The surface this antibody Fv covered was a stretch of beta strands and neighbouring loops, with exposed aromatic rings among charged and polar side chains. It belongs to a CBM-cenC domain-containing protein from Fusarium oxysporum. Every structure and every change in binding described here came from computation, not experiment.

The target: MSVSIKSDLAHTGFHSAYWSITNTAQNGYIEQTVTLEQRQLYSLTYWWYIDEDQQPQNFQDCYIGVEQRSVDDSGAYFPDFLQLETPLPLKTWTKQDITFNSETISPAVMKFSIRCLTNAGSGLRIVIDDIHLSKKA

The starting Fv: VH: EVQLVQSGAEVKKPGSSVKVSCKASGYTFTDDYIHWVRQAPGQGLEWIGYIKPDSGYTKYAQKFQGRVTLTSDKSTSTAYMELSSLRSEDTAVYYCARDERGTHYLDVWGQGTTVTVSS VL: DIQMTQSPSSLSASVGDRVTITCRASEHEFAIGSWYQQKPGKVPKLLIYNFLILEEGVPSRFSGSGSGTDFTLTISSLQPEDVATYYCQHFYEGTWTFGQGTRLEIK

The predicted pose of the binder on its target:
């Protein structure tokens, strides 16, 4: 399993984050350190896309996890923990739009991870793009 | 304003089946998950499974696989749990509960349905 | 294989005491932890979700801490109305698990 940048699949622009998942072990993520005002509401949006022509065999229970973790690793939680439902929306961009409270965790590492429960032997390709984070008014 | 209202108490014989309903109101039924959880007398909470009404997707706890069926009716905003081959140890209060948008915690609970299995 | 251990199974404390209840799981990757309160004869009620976030209307004397495999519910100053059984709940890799419960009583 790996995460890479792809130039031929993007929602907007030229590049996206691309997961190739082949087993239950998670071994790839993307992350960015941000400074948030504490105890404030934030909007997080991102788009995801299943780069498969057929429903994947041997896959169940896939999740996109968005973690907010303190830079000193003293606390964390998940602003989003999206279950990808079967049948998956193949070759279709789907928007995720959430509101979350920043709590007391800032500065924070915002980390995107994908994890699927699989029976070995097949891959699932998932793309994430257009991640936007903004404070709500 | 969000409510889950369950069907009434049931008395059943061993070997039979029971079907409990859970009517949702105050939210968009197809946006969320409905879970079923039971509690035997004097015991803790035990997860049975969930359904996503939008897709009909279900997941069951291993203990109940093969005996439980979860369904829903989008037109009436109602979820159903059917448990077959009933035994005396299935005597419990059965709750439905909402998992808003798949956040993996249960924010609204139904009032519970007592199912008694006795001869 | 995930084992959930909630400690203690029962607890007797005085009004004003600080009360701590813990949950331990064997694996913490991609996990969401929550706490529920069940008063005698009532349905369970969500108190804390996502390890640390108070549900709307829950008194500020309740707090959650920890993440992953070890998370804790704290009542900073126990009140008479807090008599209940408390359950942790853990979600990990498609599996939903409740702790066995902690019965809290007033001395």
């Amino acid at each position: 399993m790996s995460v890479s940048i792809k130039s031929d699949l993007a929602h907007t622009g030229f590049h996206s984050a691309y997961w190739s998942i082949t087993n239950t072990a998670q071994n790839g993520y993307i992350e960015q350190t941000v400074t948030l005002e504490q105890r404030q509401l934030y909007s997080l949006t991102y788009w995801w896309y299943i780069d498969e022509d057929q429903q994947p065999q041997n896959f169940q229970d896939c999740y996109i996890g968005v973690e907010q973790r303190s830079v000193d690793d003293s606390g964390a939680y998940f602003p989003d923990f999206l279950q990808l439902e079967t049948p998956l929306p193949l070759k279709t961009w789907t928007k995720q739009d959430i509101t979350f409270n920043s709590e007391t965790i800032s500065p924070a590492v915002m980390k995107f991870s994908i994890r699927c429960l699989t029976n070995a032997g097949s891959g699932l390709r998932i793309v994430i793009d257009d991640i936007h984070l903004s404070k709500k008014a | 304003e969000v409510q889950l209202v369950q069907s009434g108490a049931e008395v059943k014989k061993p070997g039979s089946s029971v079907k409990v309903s859970c009517k949702a109101s105050g939210y968009t039924f197809t946006d969320d998950y409905i879970h079923w959880v039971r509690q035997a007398p004097g015991q803790g909470l035990e997860w049975i499974g969930y359904i996503k009404p939008d897709s009909g997707y279900t997941k069951y706890a291993q203990k109940f696989q093969g005996r439980v069926t979860l369904t829903s009716d989008k037109s009436t905003s109602t979820a159903y749990m059917e448990l077959s081959s009933l035994r005396s140890e299935d005597t419990a209060v059965y709750y439905c509960a909402r998992d808003e948008r798949g956040t993996h915690y249960l924010d609204v609970w139904g009032q519970g349905t007592t199912v008694t299995v006795s001869s | 294989d995930i084992q959930m251990t909630q400690s203690p199974s029962s607890l007797s404390a005085s009004v004003g005491d600080r009360v701590t209840i813990t949950c331990r799981a064997s694996e913490h990757e991609f996990a969401i932890g929550s706490w529920y309160q069940q008063k005698p004869g009532k349905v369970p009620k969500l108190l804390i979700y996502n390890f640390l976030i108070l549900e709307e209307g829950v008194p500020s004397r309740f707090s959650g801490s920890g993440s992953g495999t070890d998370f804790t519910l704290t009542i900073s100053s126990l009140q008479p109305e807090d008599v209940a059984t408390y359950y942790c709940q853990h979600f990990y890799e498609g599996t939903w698990t409740f702790g066995q419960g902690t019965r809290l009583e007033i001395k």

Heavy and light chain residues carry the prefixes H: and L: and are numbered sequentially along each chain, while target residues have no prefix. Each step applied one or more swaps to the parent sequence, the best design up to that point.

The first step was H:Y57R/H:H104Y. In CDR-H2, H:Y57 had only grazed D61, Q83 and T86, while H:H104 in CDR-H3 lay against Y63 and F81 and hydrogen-bonded to the F81 backbone. The prediction placed the pair far below the parent sequence. No reliable pose emerged, so there were no contacts to explain the loss.

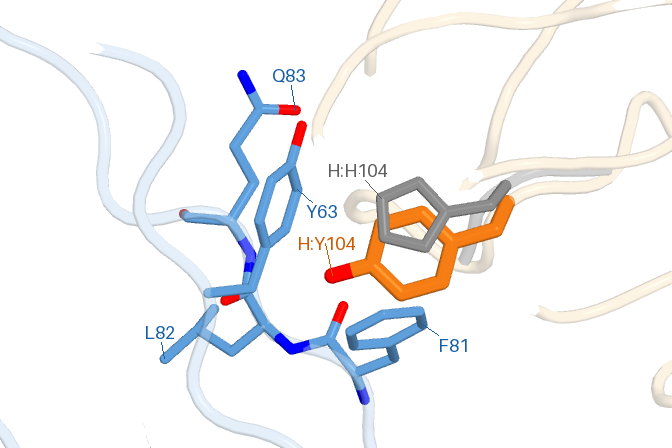
H:H104Y overlaid on the parent's pose near Y63, F81 and Q83, with the old side chain gray, the new one orange and target residues blue. Throughout, dashed lines are the polar contacts of just the one model drawn; the discussion ignores those that don't recur across predictions.

H:K59R changed a CDR-H2 lysine that rested on D61 and formed a salt bridge with it. This brought a predicted gain in affinity and became the parent sequence. Arginine kept the bridge and added a hydrogen bond to Q60, probably because its broad guanidinium group could serve both neighbours.

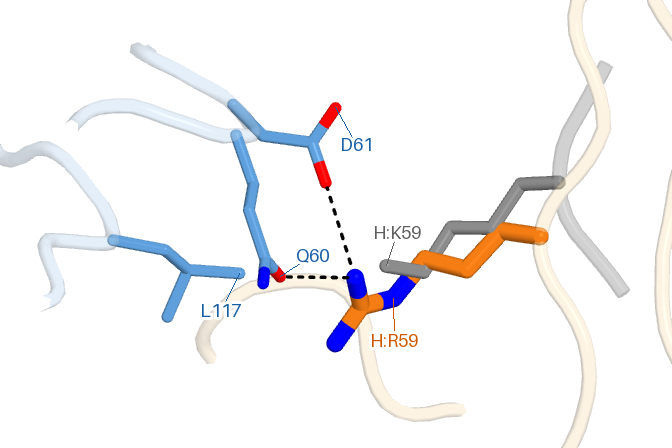
H:K59R beside Q60, D61 and L117.

L:F30Y added a hydroxyl to a CDR-L1 ring nestled among Y63, G65, F78, F81, S113 and R115. The modelled interface became far weaker, with no dependable pose. The site may be too snug for an extra atom, or unable to satisfy a buried polar group.

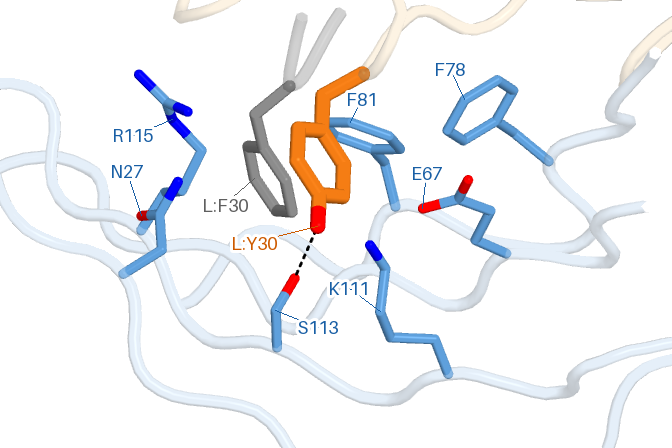
L:F30Y near F78, F81, S113 and R115.

H:Y57W/L:F30H altered the same ring along with H:Y57, which now hydrogen-bonded to D61. Predicted affinity declined steeply, and the complex could not be placed with confidence. A smaller, more polar histidine plausibly suited the L:F30 pocket poorly, though the tryptophan may also have hurt.

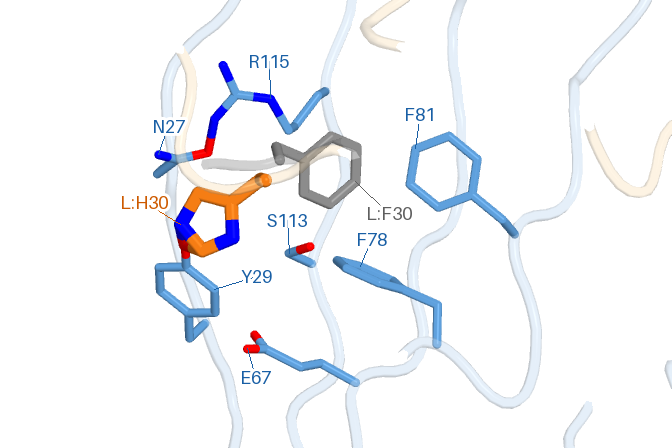
L:F30H near F78, F81, S113 and R115.

H:Y57R/L:E93L replaced that tyrosine and a CDR-L3 glutamate that formed a salt bridge with R115 and touched L117. It left the Fv a far stronger predicted binder, and both swaps were carried forward. H:R57 took over the D61 salt bridge from H:R59, and L:L93 settled against Y63 and R115. H:H104 also reached Q83, and L:F51 met F78. Nonpolar packing beside Y63 may have been worth more than an exposed ion pair, but neither swap was tested alone.

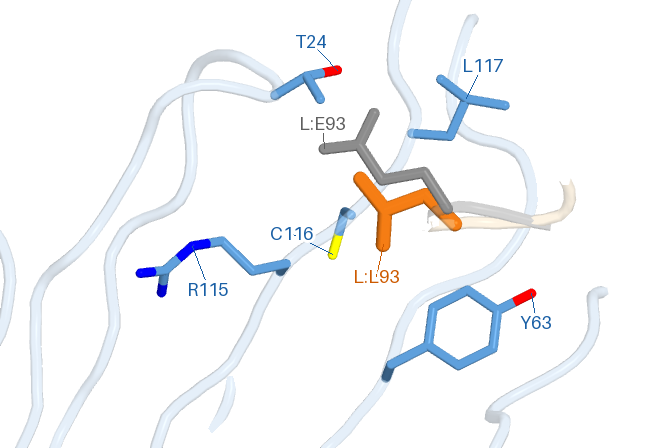
L:E93L beside Y63, R115 and L117.

L:F51Y modified the CDR-L2 ring resting on F78. In the model, the complex was about as stable as before, and the parent sequence stayed. Tyrosine touched Y77 as well as F78, so there was apparently room for a hydroxyl but little reward for it.

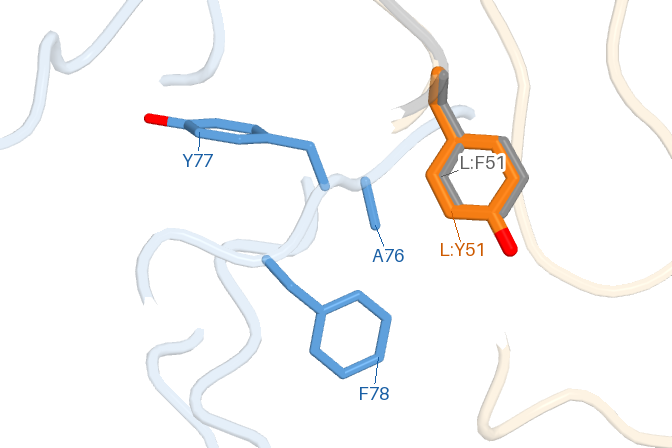
L:F51Y beside A76, Y77 and F78.

Next door, L:N50H replaced an asparagine that lay against Y77 and F78 and hydrogen-bonded to the F78 backbone. Its predicted binding fell far below the parent's. Histidine kept all those contacts, so they did not explain the drop. Elsewhere, L:F30 lost Y63, H:H104 lost Q83, and H:R59 traded Q60 for D61, hinting that the larger ring had nudged the whole Fv.

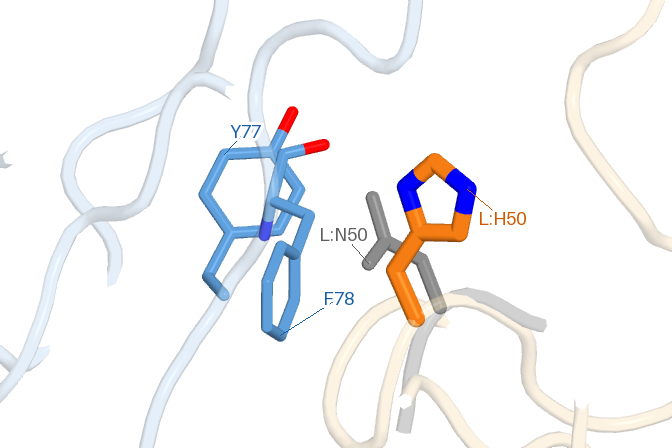
L:N50H beside Y77 and F78.

H:R59W/L:G94A changed the arginine bonded to Q60 and a CDR-L3 glycine that brushed Y63. There was essentially no change in computed affinity, and neither was kept. Tryptophan lay on Q60 and L117, while alanine only skimmed Y63 and L117. With H:R57 holding D61, H:59 seemed not to need a positive charge.

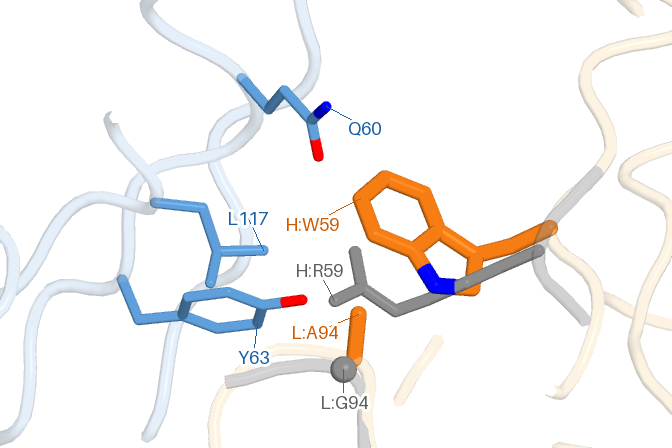
H:R59W/L:G94A near Q60, Y63 and L117.

L:F30E/L:F91L removed two rings that contacted Y63 and F81, one from the CDR-L1 pocket and one from CDR-L3. The predicted interface became much weaker and yielded no trustworthy pose. Putting a charge into that pocket while shrinking the other ring probably broke up the aromatic cluster.

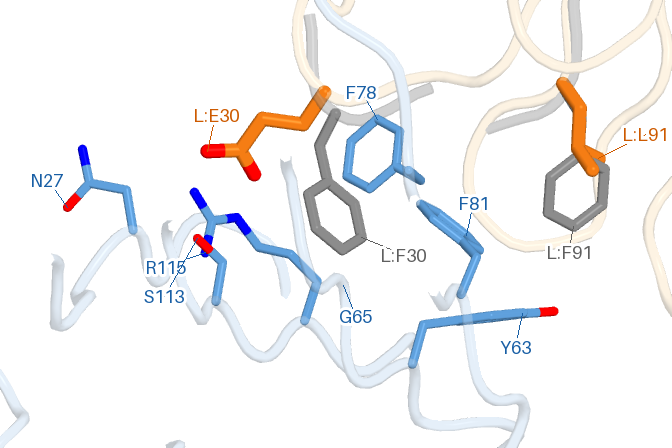
L:F30E/L:F91L overlaid on the parent's pose near Y63, F81 and R115.

Then came H:R57Y/L:A31S/L:I32L/L:I53L. H:R57 had bridged to D61, L:A31 had grazed F78, L:I32 had leaned on F78 and F81, and L:I53 in CDR-L2 on Y77. Predicted affinity held roughly steady, so the parent sequence remained. Serine stayed peripheral, both leucines preserved the packing, and L:L53 also reached E103, though H:H104 lost Y63. H:Y57 hydrogen-bonded to D61 while H:R59 resumed the salt bridge, suggesting that the two positions could cover for each other.

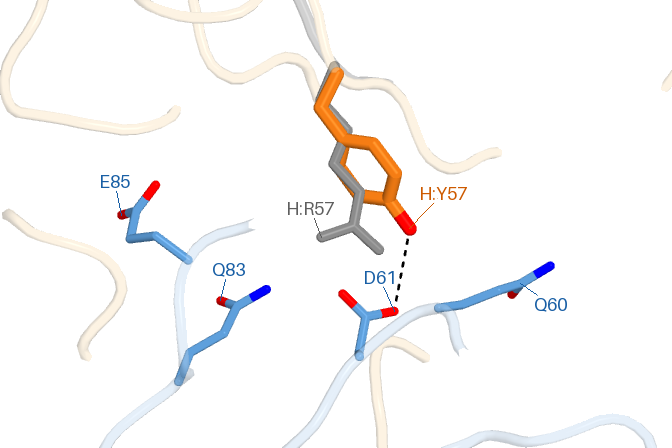
H:R57Y near Q60, D61, Q83 and E85.

H:Y33F/H:R59K/H:E100Q/L:I53L followed. H:Y33 in CDR-H1 had hydrogen-bonded to Q83 and E85, H:R59 to Q60, and L:I53 had touched Y77, while H:E100 in CDR-H3 had no lasting contact. The swaps left an about equally good predicted binder and were dropped. Phenylalanine lost both hydrogen bonds, lysine paired with D61, glutamine stayed clear of the target, and leucine touched Y77 and E103. The H:Y33 hydroxyl therefore looked dispensable, unless the other swaps compensated.

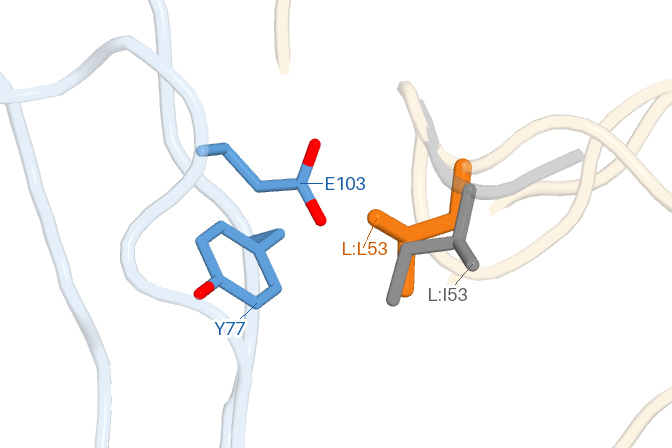
L:I53L beside Y77 and E103.

H:Y33N/H:H104S/L:I53W/L:L93V revisited H:Y33 and L:I53, along with H:H104, on Y63, F81 and Q83, and L:L93, on Y63 and R115. It sharply destabilized the modelled complex, leaving no credible pose. Shrinking two side chains that covered Y63 was a plausible cause, but four simultaneous swaps left the blame uncertain.

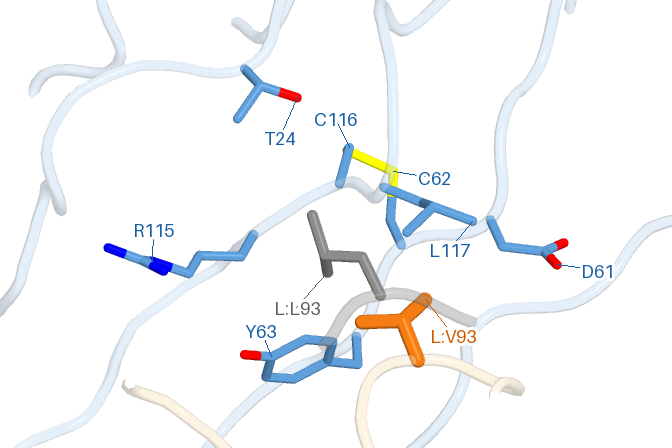
L:L93V near Y63, R115 and L117.

In H:R57Y/H:H104Y/L:L52I/L:F91Y, the old residues were the arginine on D61, the histidine on Y63, F81 and Q83, a CDR-L2 leucine on Y77 and E103, and the phenylalanine on Y63 and F81. The prediction put this variant far below the parent sequence. H:Y57 barely reached Q60 and D61, though H:R59 regained the salt bridge. H:Y104 covered Y63 and F81 and bonded to the F81 backbone, L:I52 added I105, and L:Y91 added a hydrogen bond to Y63. These reasonable-looking contacts did not account for the loss.

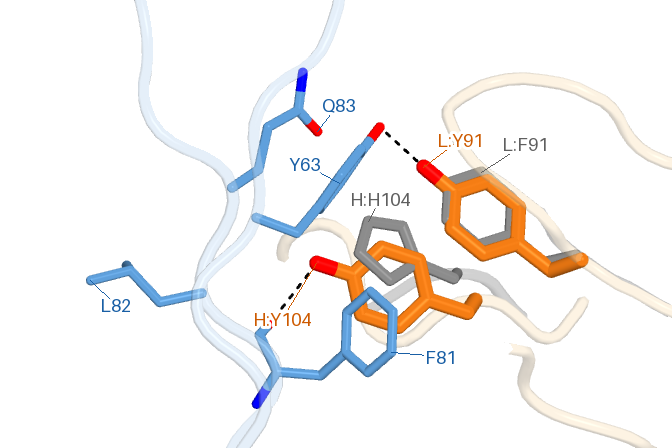
H:H104Y/L:F91Y near Y63, F81 and Q83.

H:R59E/H:H104Y/H:Y105A/L:I53K changed the arginine on Q60, the same histidine, a CDR-H3 tyrosine without a stable contact, and the isoleucine on Y77. The result was a predicted gain in affinity and a new parent sequence. L:K53 still lay on Y77 and formed a salt bridge with E103, a natural job for a long side chain with a charged tip. H:Y104 covered Y63 and F81 and bonded to the F81 backbone, while H:E59 hardly met Q60 and H:A105 stayed off the target. Elsewhere, H:R101 paired with E85, L:L52 reached I105, and L:F91 lost F81. The new salt bridges may have helped, but no single swap could be credited.

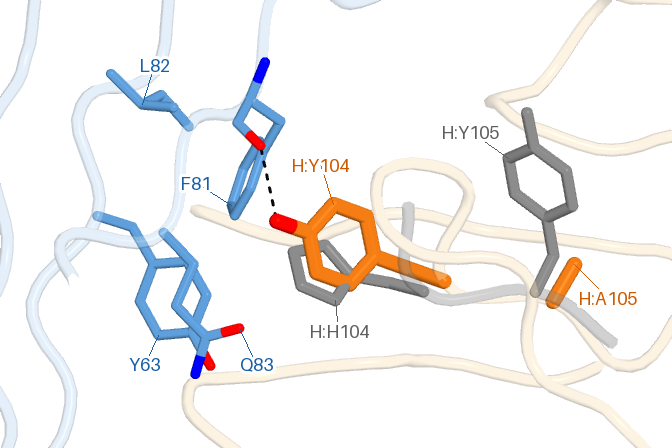
H:H104Y/H:Y105A near Y63, F81 and Q83.

H:R101K/H:Y104F tested the CDR-H3 arginine paired with E85 and the tyrosine on Y63 and F81. The computed interface was neither clearly stronger nor weaker, and the parent sequence stood. Lysine lost E85, and phenylalanine kept the packing without the backbone bond, while L:F91 regained F81. Neither polar contact appeared essential.

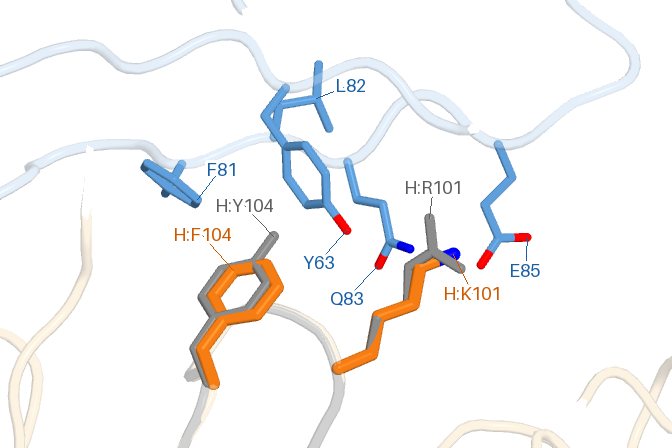
H:R101K/H:Y104F near Y63, F81 and E85.

L:N50V/L:F51G/L:L52W/L:F91I rewrote three CDR-L2 residues that together covered Y77, F78, E103 and I105, plus the CDR-L3 ring on Y63. Predicted affinity declined heavily, with no convincing pose. Losing two rings and the asparagine's backbone bond while adding a bulky tryptophan probably spoiled the fit.

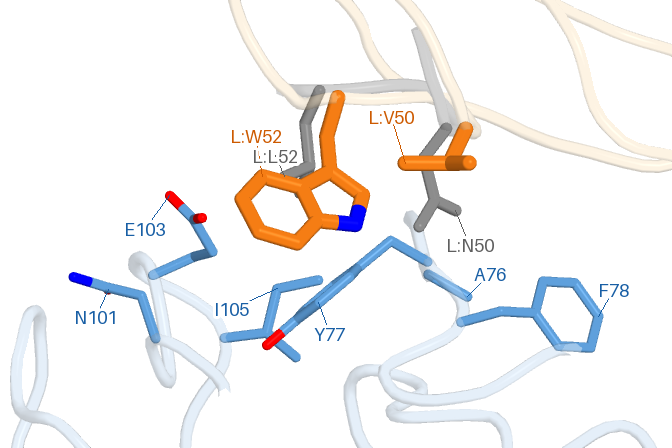
L:N50V/L:L52W overlaid on the parent's pose near Y77, F78, E103 and I105.

The best design overall carried H:Y57R/H:K59E/H:H104Y/H:Y105A/L:I53K/L:E93L relative to the start. It was predicted to bind far better, with a confidently modelled interface.

Its sequence: VH: EVQLVQSGAEVKKPGSSVKVSCKASGYTFTDDYIHWVRQAPGQGLEWIGYIKPDSGRTEYAQKFQGRVTLTSDKSTSTAYMELSSLRSEDTAVYYCARDERGTYALDVWGQGTTVTVSS VL: DIQMTQSPSSLSASVGDRVTITCRASEHEFAIGSWYQQKPGKVPKLLIYNFLKLEEGVPSRFSGSGSGTDFTLTISSLQPEDVATYYCQHFYLGTWTFGQGTRLEIK

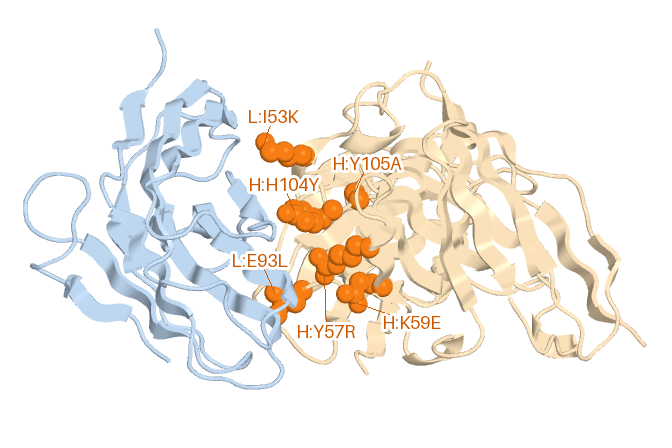
The whole final complex, with the target pale blue, the binder pale orange and side chains that differ from the start as orange spheres.

The predictions favored a largely nonpolar cover over Y63 and F81: phenylalanine at L:30 and L:91, isoleucine or leucine at L:32, leucine at L:93, and a ring at H:104. Tyrosine at H:104 appeared in two large losses as well as the best design, so its value seemed to depend on its company. On the Y77 and F78 loop, the models preferred a compact asparagine at L:50, bonded to the backbone, followed by an aromatic at L:51 and leucine at L:52.

Around that core, the favored design set positive side chains against the target's acids, with H:57 facing D61, H:101 facing E85 and L:53 facing E103. These edge positions were more forgiving, as was H:59. The predictions argued most clearly against tyrosine at L:30 and histidine at L:50. Every combination that made L:30 more polar or changed L:91 also fared far worse.